# Designing a minibinder for a homeodomain phBC6A51-type protein

The target is a homeodomain phBC6A51-type domain-containing protein from a Chloroflexota bacterium.

Target sequence: MSRNEPVFQENLSDRQVVALPHVAAAATNAEGARAADISLATLKRWRQDPAFREELRRMRQETADLAHAELNGLALKGTAALAELLEDPNPRIRTQAVRLALGLGIKVGQEKANQRRINQLQKALTLLKYVK

Starting binder: SLNKKMKQAAEGIFLLNPYATLEELGVEDQSEYLLEEQDFFEDSGLEDEFDAIFSGPNDDEPDSDEEFSRKIERLQKIQDKILDFLRELHEARQ

Computed backbone of the complex, before any changes:
């Protein structure tokens, strides 16, 4: 990932700029304040500053995009494991793989979203067979 | 091992439902919800329960139909709790 210079750095103090990566990576305010070597009270005050809040939101979105990519990779690994189970020589394992996919993948009240996800998984499975 | 493959398959299917729910709710900034969901999954004991479903001494022998049905039911309950958490979090933030 290329180094990303914040567009709004001129509205942030040097201390805020240094703290941002640490706060953005932390799961809690307390953890972020500790990682950035600032008090929790200071961090809470800075989170009310519109410039700091907006840049923090932007950095967290970038982190979440990376986490989404990792989760999608795990989903593809899961799809590959399911494909192996569906072709297992033991018919009881094949039946259980079908039951797992139907029992977890299709739920009442989520039909439209699940259909889009099923389509995405089928496309991803095709790509995995091609790339392998 | 069979348990490992079943766990990986379940995990893959399992991880897709939160994205579908967030899309249906119209959430534009999914990052905070997914981070909160991960914390909830870990802190509520659901991760431990998920891992326990696939922990067993015999990795290569399929479950009986009754045992497998109970695993499916347990997984569905974990799914429901995660999805309910996301809906409740969204309602609280409106």
């Amino acid at each position: 990932m290329s180094r990303n210079e914040p567009v709004f750095q001129e509205n942030l103090s040097d201390r805020q700029v240094v703290a941002l990566p640490h706060v953005a990576a932390a799961a809690t305010n307390a953890e972020g304040a500790r990682a950035a070597d600032i008090s929790l009270a200071t961090l809470k005050r800075w989170r009310q500053d519109p410039a700091f809040r907006e840049e923090l939101r932007r950095m967290r979105q970038e982190t979440a995009d990376l986490a989404h990519a990792e989760l999608n990779g795990l989903a593809l690994k899961g799809t590959a494991a399911l494909a192996e189970l569906l072709e297992d020589p033991n018919p009881r394992i094949r039946t259980q793989a079908v039951r797992l996919a139907l029992g977890l993948g299709i739920k009442v009240g989520q039909e439209k979203a699940n259909q889009r996800r099923i389509n995405q998984l089928q496309k991803a499975l095709t790509l995995l067979k091609y790339v392998k | 091992s069979l348990n490992k493959k079943m766990k990986q398959a379940a995990e893959g299917i399992f991880l897709l439902n939160p994205y579908a729910t967030l899309e249906e709710l119209g959430v534009e900034d999914q990052s905070e919800y997914l981070l909160e969901e991960q914390d909830f999954f870990e802190d509520s004991g659901l991760e431990d329960e998920f891992d326990a479903i696939f922990s067993g001494p015999n990795d290569d022998e399929p479950d009986s139909d009754e045992e497998f049905s109970r695993k499916i039911e347990r997984l569905q309950k974990i799914q429901d709790k995660i999805l309910d958490f996301l809906r409740e979090l969204h309602e609280a933030r409106q």

All structures here are modelled, and every effect on binding is computed rather than measured.

## Helices 2 to 4 and their surroundings

What do p.Glu42Gln and p.Gln76Asp do to the starting binder?

Prediction: Together they are predicted to boost binding, and this variant becomes the incumbent. In helix 2, Glu42 has no steady partner, whereas Gln42, able to donate and accept hydrogen bonds, engages target Ala27, Asn29, Arg47 and Arg60. In helix 4, Asp76 trades a hydrogen bond to the target's Gly103 backbone for a salt bridge with Lys107. Either could contribute.

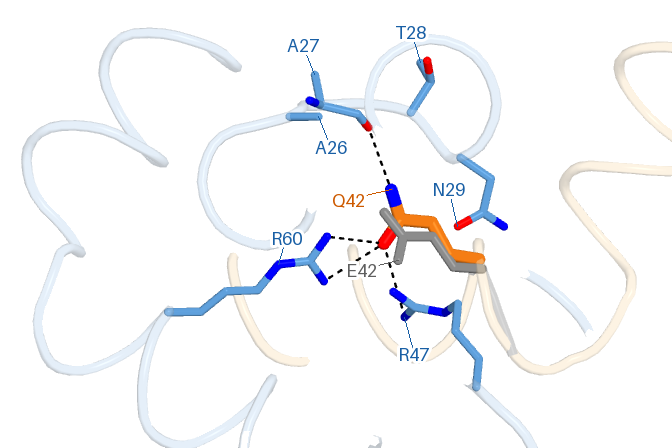
The p.Glu42Gln site near target Ala27, Asn29, Arg47 and Arg60, with the old side chain gray, the new one orange and target residues blue. In every panel, a dashed line is a polar contact in that particular model; the text follows the consensus of the predictions, so the two can differ.

How does the incumbent respond to p.Glu47Arg with p.Phe68Ala?

Prediction: Predicted binding is essentially unchanged, so neither mutation is kept. The binder's Arg47, in helix 3, gives up the glutamate's hydrogen bonds to target Asn29. In helix 4, Ala68 still meets target Gln96 but cannot reach Arg99, suggesting that the ring is dispensable.

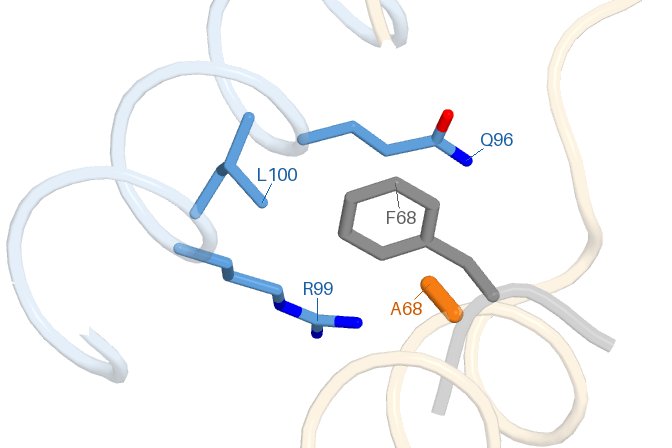
The p.Phe68Ala site with target Gln96, Arg99 and Leu100.

What about p.Pro18Ala with the reversion p.Asp76Gln?

Prediction: Predicted affinity increases, and both carry forward. Gln76 exchanges the salt bridge with target Lys107 for its original bond to the Gly103 backbone, so that charge pair seems unnecessary. Neither residue at binder position 18 holds a target contact, though alanine may suit helix 1 better by restoring a backbone hydrogen-bond donor.

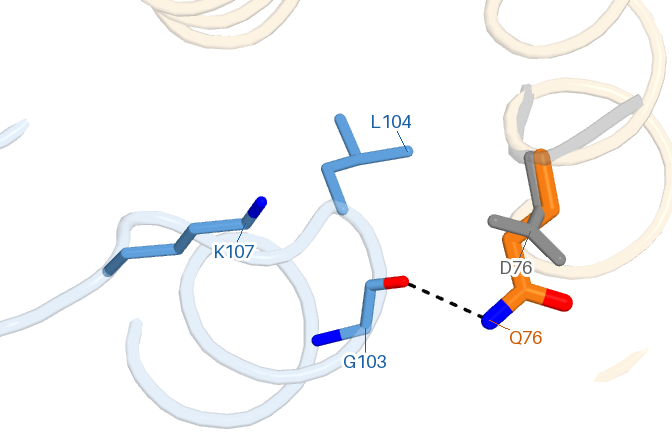
The p.Asp76Gln site with target Gly103, Leu104 and Lys107.

## Helix 1 and position 68

What happens with p.Ala9Arg and p.Glu23Ile?

Prediction: Predicted binding is greatly reduced, and the incumbent stays. In the incumbent's helix 1, Ala9 rests against target Leu82 and Glu23 pairs with Arg116. The variant cannot be placed reliably on the target. A long, charged arginine may not fit alanine's hydrophobic niche, although isoleucine also removes a charge partner.

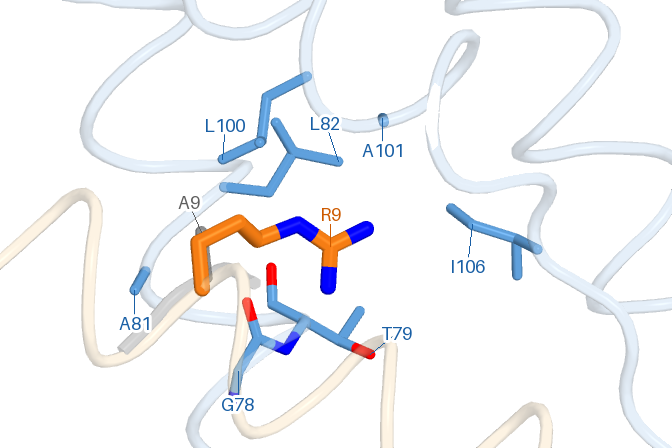
The p.Ala9Arg site with target Ala81, Leu82 and Leu100.

How do p.Leu34Asn and p.Phe68Lys fare?

Prediction: This is a much poorer predicted binder and is dropped. Leu34 in helix 2 lies against target His68 and Leu71, but polar Asn34 holds neither, and the binder shifts. Lys68 keeps phenylalanine's neighbours, target Gln96 and Arg99, while bringing like charges together. Lost hydrophobic packing and repulsion are both plausible causes.

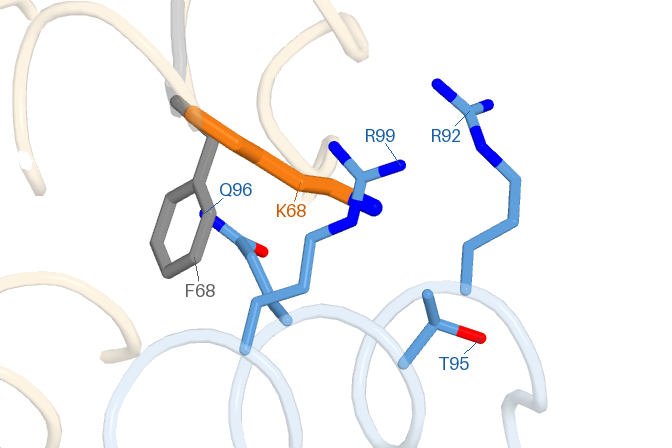
The p.Phe68Lys site with target Arg92, Gln96 and Arg99.

What is the effect of p.Phe14Val with p.Phe68His?

Prediction: Predicted affinity holds about level, and the incumbent remains. Val14 only grazes target Leu104, which Phe14 packs against. The binder's His68 retains contact with target Gln96 and Arg99 and adds a hydrogen bond to the Gln96 backbone. Position 68 again appears not to need phenylalanine.

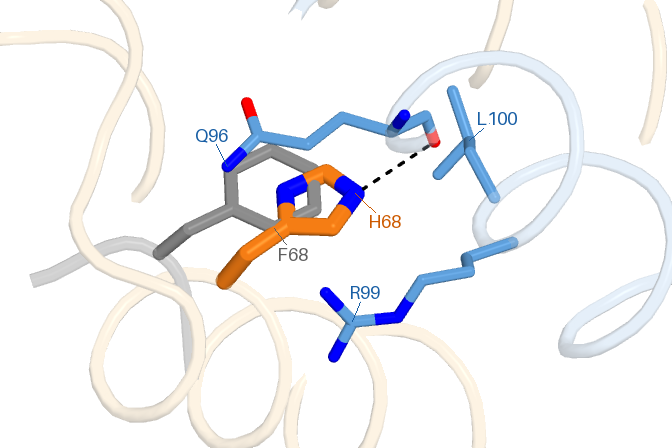
The p.Phe68His site with target Gln96, Arg99 and Leu100.

What follows from p.Ile13Pro and p.Leu15Phe?

Prediction: They are predicted to diminish binding sharply and are discarded. The incumbent's Ile13 nestles among target Leu100, Ala101, Leu104 and Ile106, while its Leu15 meets Leu71, Leu74 and Ala75. No dependable complex emerges for the variant. Proline may distort helix 1, and phenylalanine may crowd leucine's site.

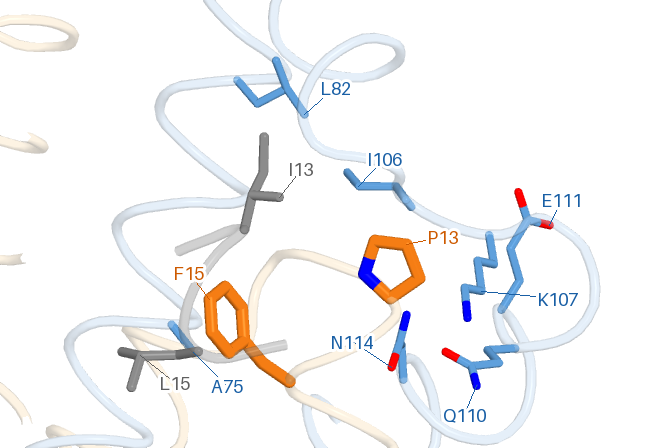
The p.Ile13Pro and p.Leu15Phe variant overlaid on the incumbent's pose, near target Ala75, Leu82 and Ile106.

## Helix 2, nearby loops and helix 1

What comes of p.Ala20Glu with p.Gln38Arg?

Prediction: Predicted binding is about the same, and neither is adopted. Binder position 20 stays free of steady contacts. Arg38 moves glutamine's backbone hydrogen bond from target Ala27 to Ala26 and still lies against Arg60, apparently tolerating the like charge.

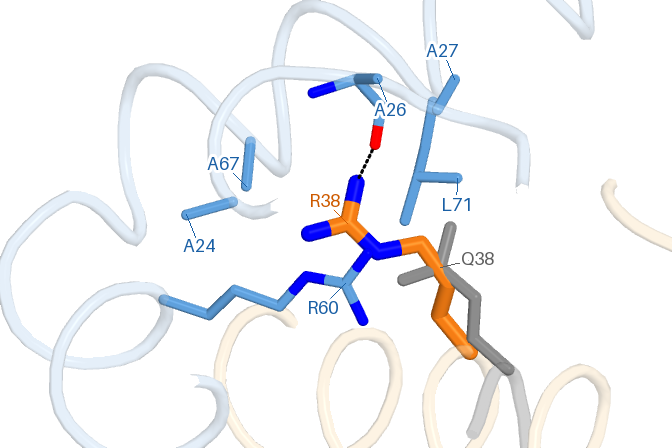
The p.Gln38Arg site with target Ala26, Ala27 and Arg60.

How do p.Ser31Asn and p.Pro62Thr compare with the incumbent?

Prediction: Predicted affinity is effectively unchanged, so the incumbent stands. Asn31 preserves serine's hydrogen bond to target His68 but loses Ala64. In the loop before helix 4, Thr62 keeps proline's contact with target Ile93 and swaps packing on Arg92 for a hydrogen bond. These look like even exchanges.

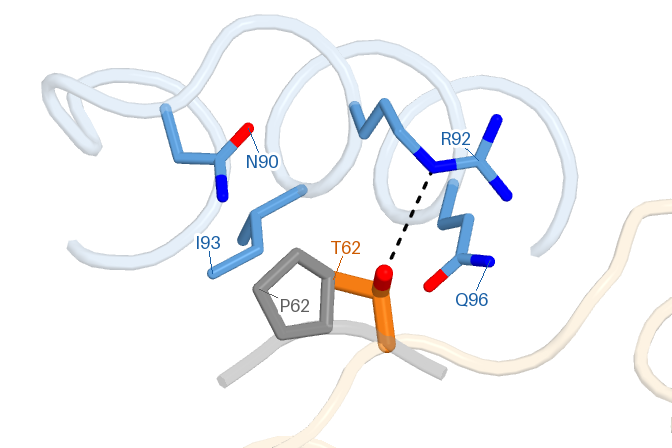
The p.Pro62Thr site with target Arg92, Ile93 and Gln96.

What do p.Ile13Trp and p.Gln38Asp do?

Prediction: Predicted affinity decreases, and both are left behind. Trp13 reaches target Leu82 and bonds to the Ala101 backbone, but abandons Leu100 and Ile106, perhaps because its flat ring fits less well than branched isoleucine. The shorter Asp38 loses glutamine's contacts with target Ala27 and Arg60, so the cost may be shared.

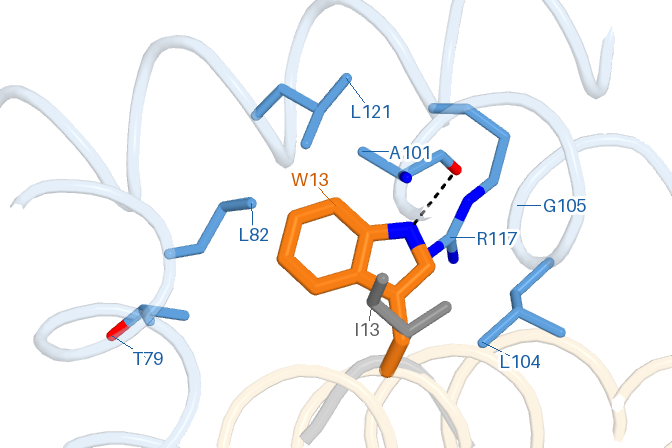
The p.Ile13Trp site with target Leu82, Ala101 and Leu104.

And p.Leu34Val with p.Asp43Trp?

Prediction: The variant is a poorer predicted binder and is set aside. Val34 retains target Leu71 but falls short of His68, which also loses its hydrogen bond to binder Ser31. Trp43 forfeits aspartate's salt bridge with target Arg47 and finds no replacement. Either loss could loosen helix 2.

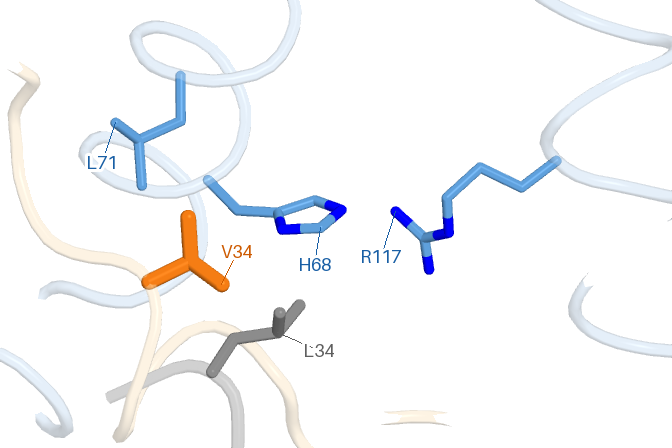
The p.Leu34Val site with target His68 and Leu71.

What results from p.Tyr19Phe and p.Asp29Asn?

Prediction: Predicted binding is improved, making this variant the incumbent. Without tyrosine's hydroxyl, Phe19 in helix 1 packs against target Leu71 and Asn72 instead of hydrogen-bonding to Asn72. The binder's loop residue Asn29 bonds to target Gln61, where aspartate has no steady partner. Both hydrophobic packing and the neutral amide may help, even as the salt bridge from binder Glu23 to target Arg116 disappears.

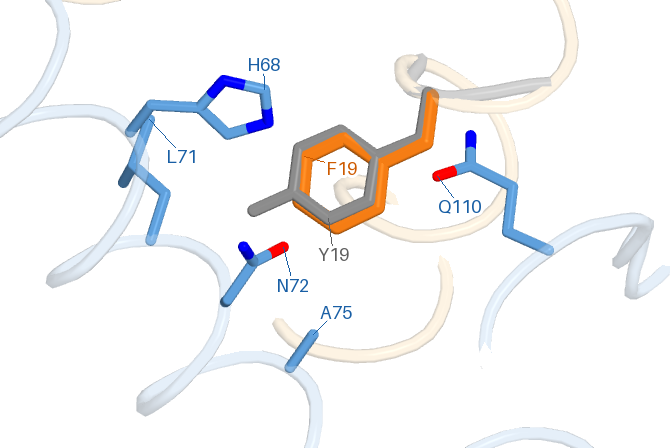
The p.Tyr19Phe site with target His68, Leu71 and Asn72.

Where do p.Asn29Glu and p.Gln79Val lead?

Prediction: Predicted binding is reduced, and the incumbent is retained. Binder Glu29, like the earlier aspartate, makes no lasting contact, losing the bond to target Gln61. In helix 4, Val79 has no polar group to replace glutamine's bond to the target's Leu104 backbone. Either amide may matter.

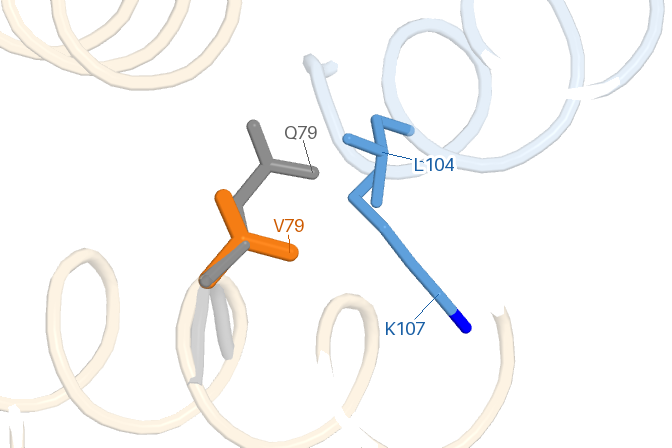
The p.Gln79Val site with target Leu104 and Lys107.

What changes with p.Gln30Leu and p.Glu32Gln?

Prediction: Predicted affinity scarcely moves, and neither is kept. Leu30 turns glutamine's glancing contact with target His68 into packing. Gln32 brushes target Gln61 much as glutamate brushes Ala64. Both helix 2 positions seem peripheral.

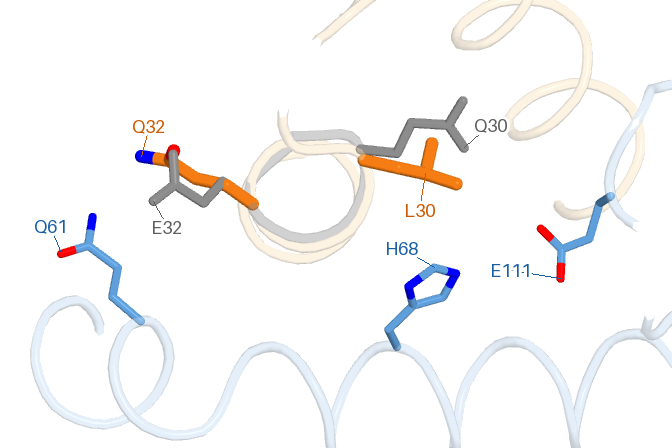
The p.Gln30Leu and p.Glu32Gln sites with target Gln61 and His68.

## Helix 1 and the start of helix 4

How does the binder take p.Glu11Pro with p.Asp65Ser?

Prediction: Predicted affinity decreases steeply, so the incumbent stays. Pro11 sits closer against target Leu74 than glutamate does, but may kink helix 1. Ser65 reduces a salt bridge with target Arg99 to a hydrogen bond. Binder Phe19, Leu34 and Gln38 all lose target Leu71, suggesting a wider disturbance.

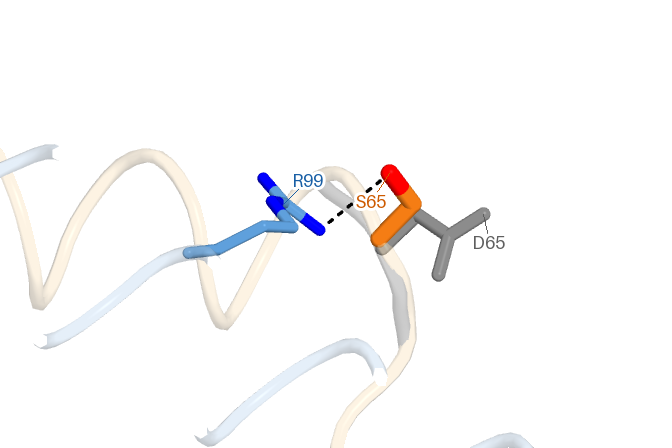
The p.Asp65Ser site with target Arg99.

What is the outcome of p.Met6Leu and p.Phe14Ile?

Prediction: The pair is predicted to diminish binding and is not retained. Leu6 keeps target Leu85 but lacks methionine's reach to Gln96. Ile14, like valine earlier, only skims target Leu104. Since the valine variant holds level, position 6 is the likelier cause, though it is never changed alone.

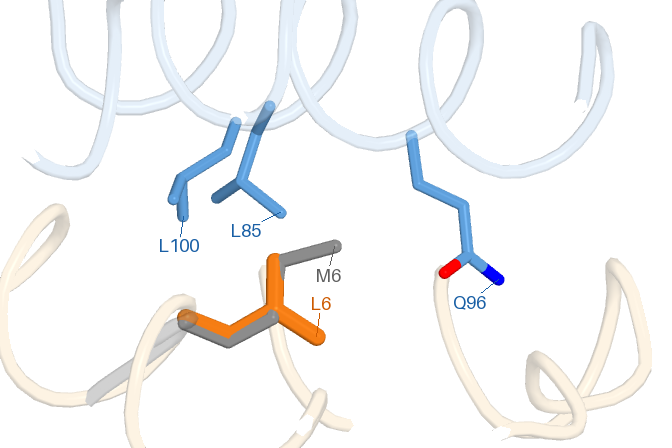
The p.Met6Leu site with target Leu85, Gln96 and Leu100.

What about p.Phe19Val with p.Asp63Glu?

Prediction: This variant is a poorer predicted binder and is dropped. Small Val19 loses the ring's packing against target Leu71 and Asn72. Glu63 preserves the loop's hydrogen bonds to target Arg92 and Gln96, which use the binder's backbone. That points toward the missing ring as the cause.

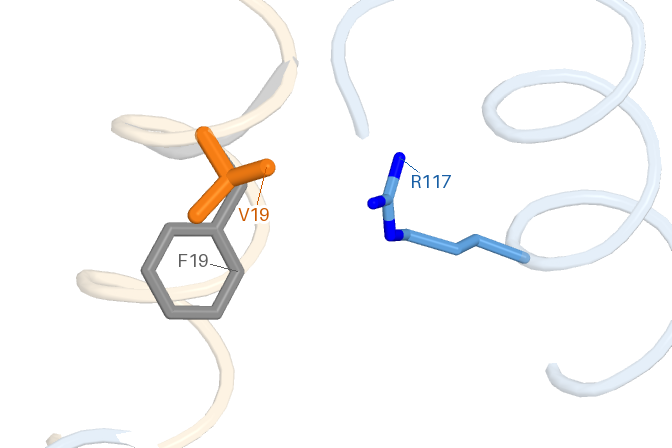
The p.Phe19Val site with target Arg117.

What do p.Leu16Met and p.Ala20Gly bring?

Prediction: Predicted binding is largely unchanged, and the incumbent stands. Met16 gives up leucine's packing on target Thr79 for light contact with Ala75 and Gln110. Gly20 loses alanine's contact with target Lys107. Neither original contact appears essential.

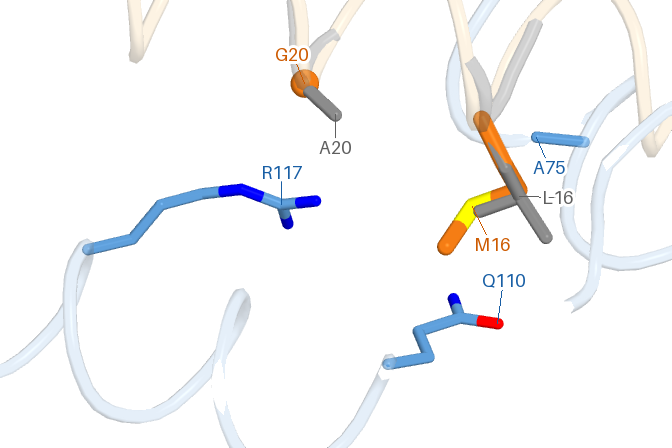
The p.Leu16Met and p.Ala20Gly sites with target Ala75 and Gln110.

## The whole interface

The best design carries p.Pro18Ala, p.Tyr19Phe, p.Asp29Asn and p.Glu42Gln. It is a far better predicted binder than the starting design, with a confidently modelled interface.

Final binder: SLNKKMKQAAEGIFLLNAFATLEELGVENQSEYLLEEQDFFQDSGLEDEFDAIFSGPNDDEPDSDEEFSRKIERLQKIQDKILDFLRELHEARQ

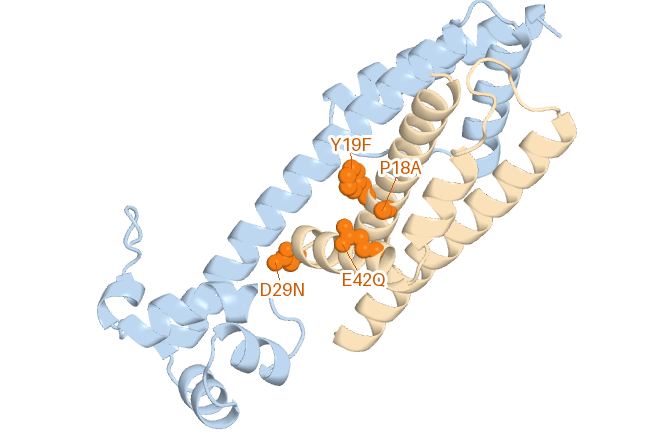
The final complex, with the target pale blue, the binder pale orange and side chains that differ from the start as orange spheres.

Because mutations come in pairs, preferences at single positions are inferences. The predictions favor an unbroken helix 1 with well-fitted hydrophobic side chains: long Met6 at target Leu85 and Gln96, small Ala9 at Leu82, branched Ile13 among Leu100, Leu104 and Ile106, and Leu15 at Leu74 and Ala75. Binder Phe19 and Leu34 supply an aromatic ring and a full-length leucine against target Leu71.

Around this core, the models favor neutral amides at binder positions 29, 76 and 79, bonding to target Gln61 and the Gly103 and Leu104 backbones, and an acidic Asp65 opposite target Arg99. Binder Gln42 accompanies a predicted gain, although its early contacts do not persist. Positions 16, 20, 30 to 32 and 62 accept the changes tried, and 68 accepts alanine or histidine.

The predictions argue against proline at binder positions 11 or 13, a large charged residue at 9, tryptophan at 13, smaller side chains at 19 or 34, and possibly lysine at 68 beside the target's Arg99.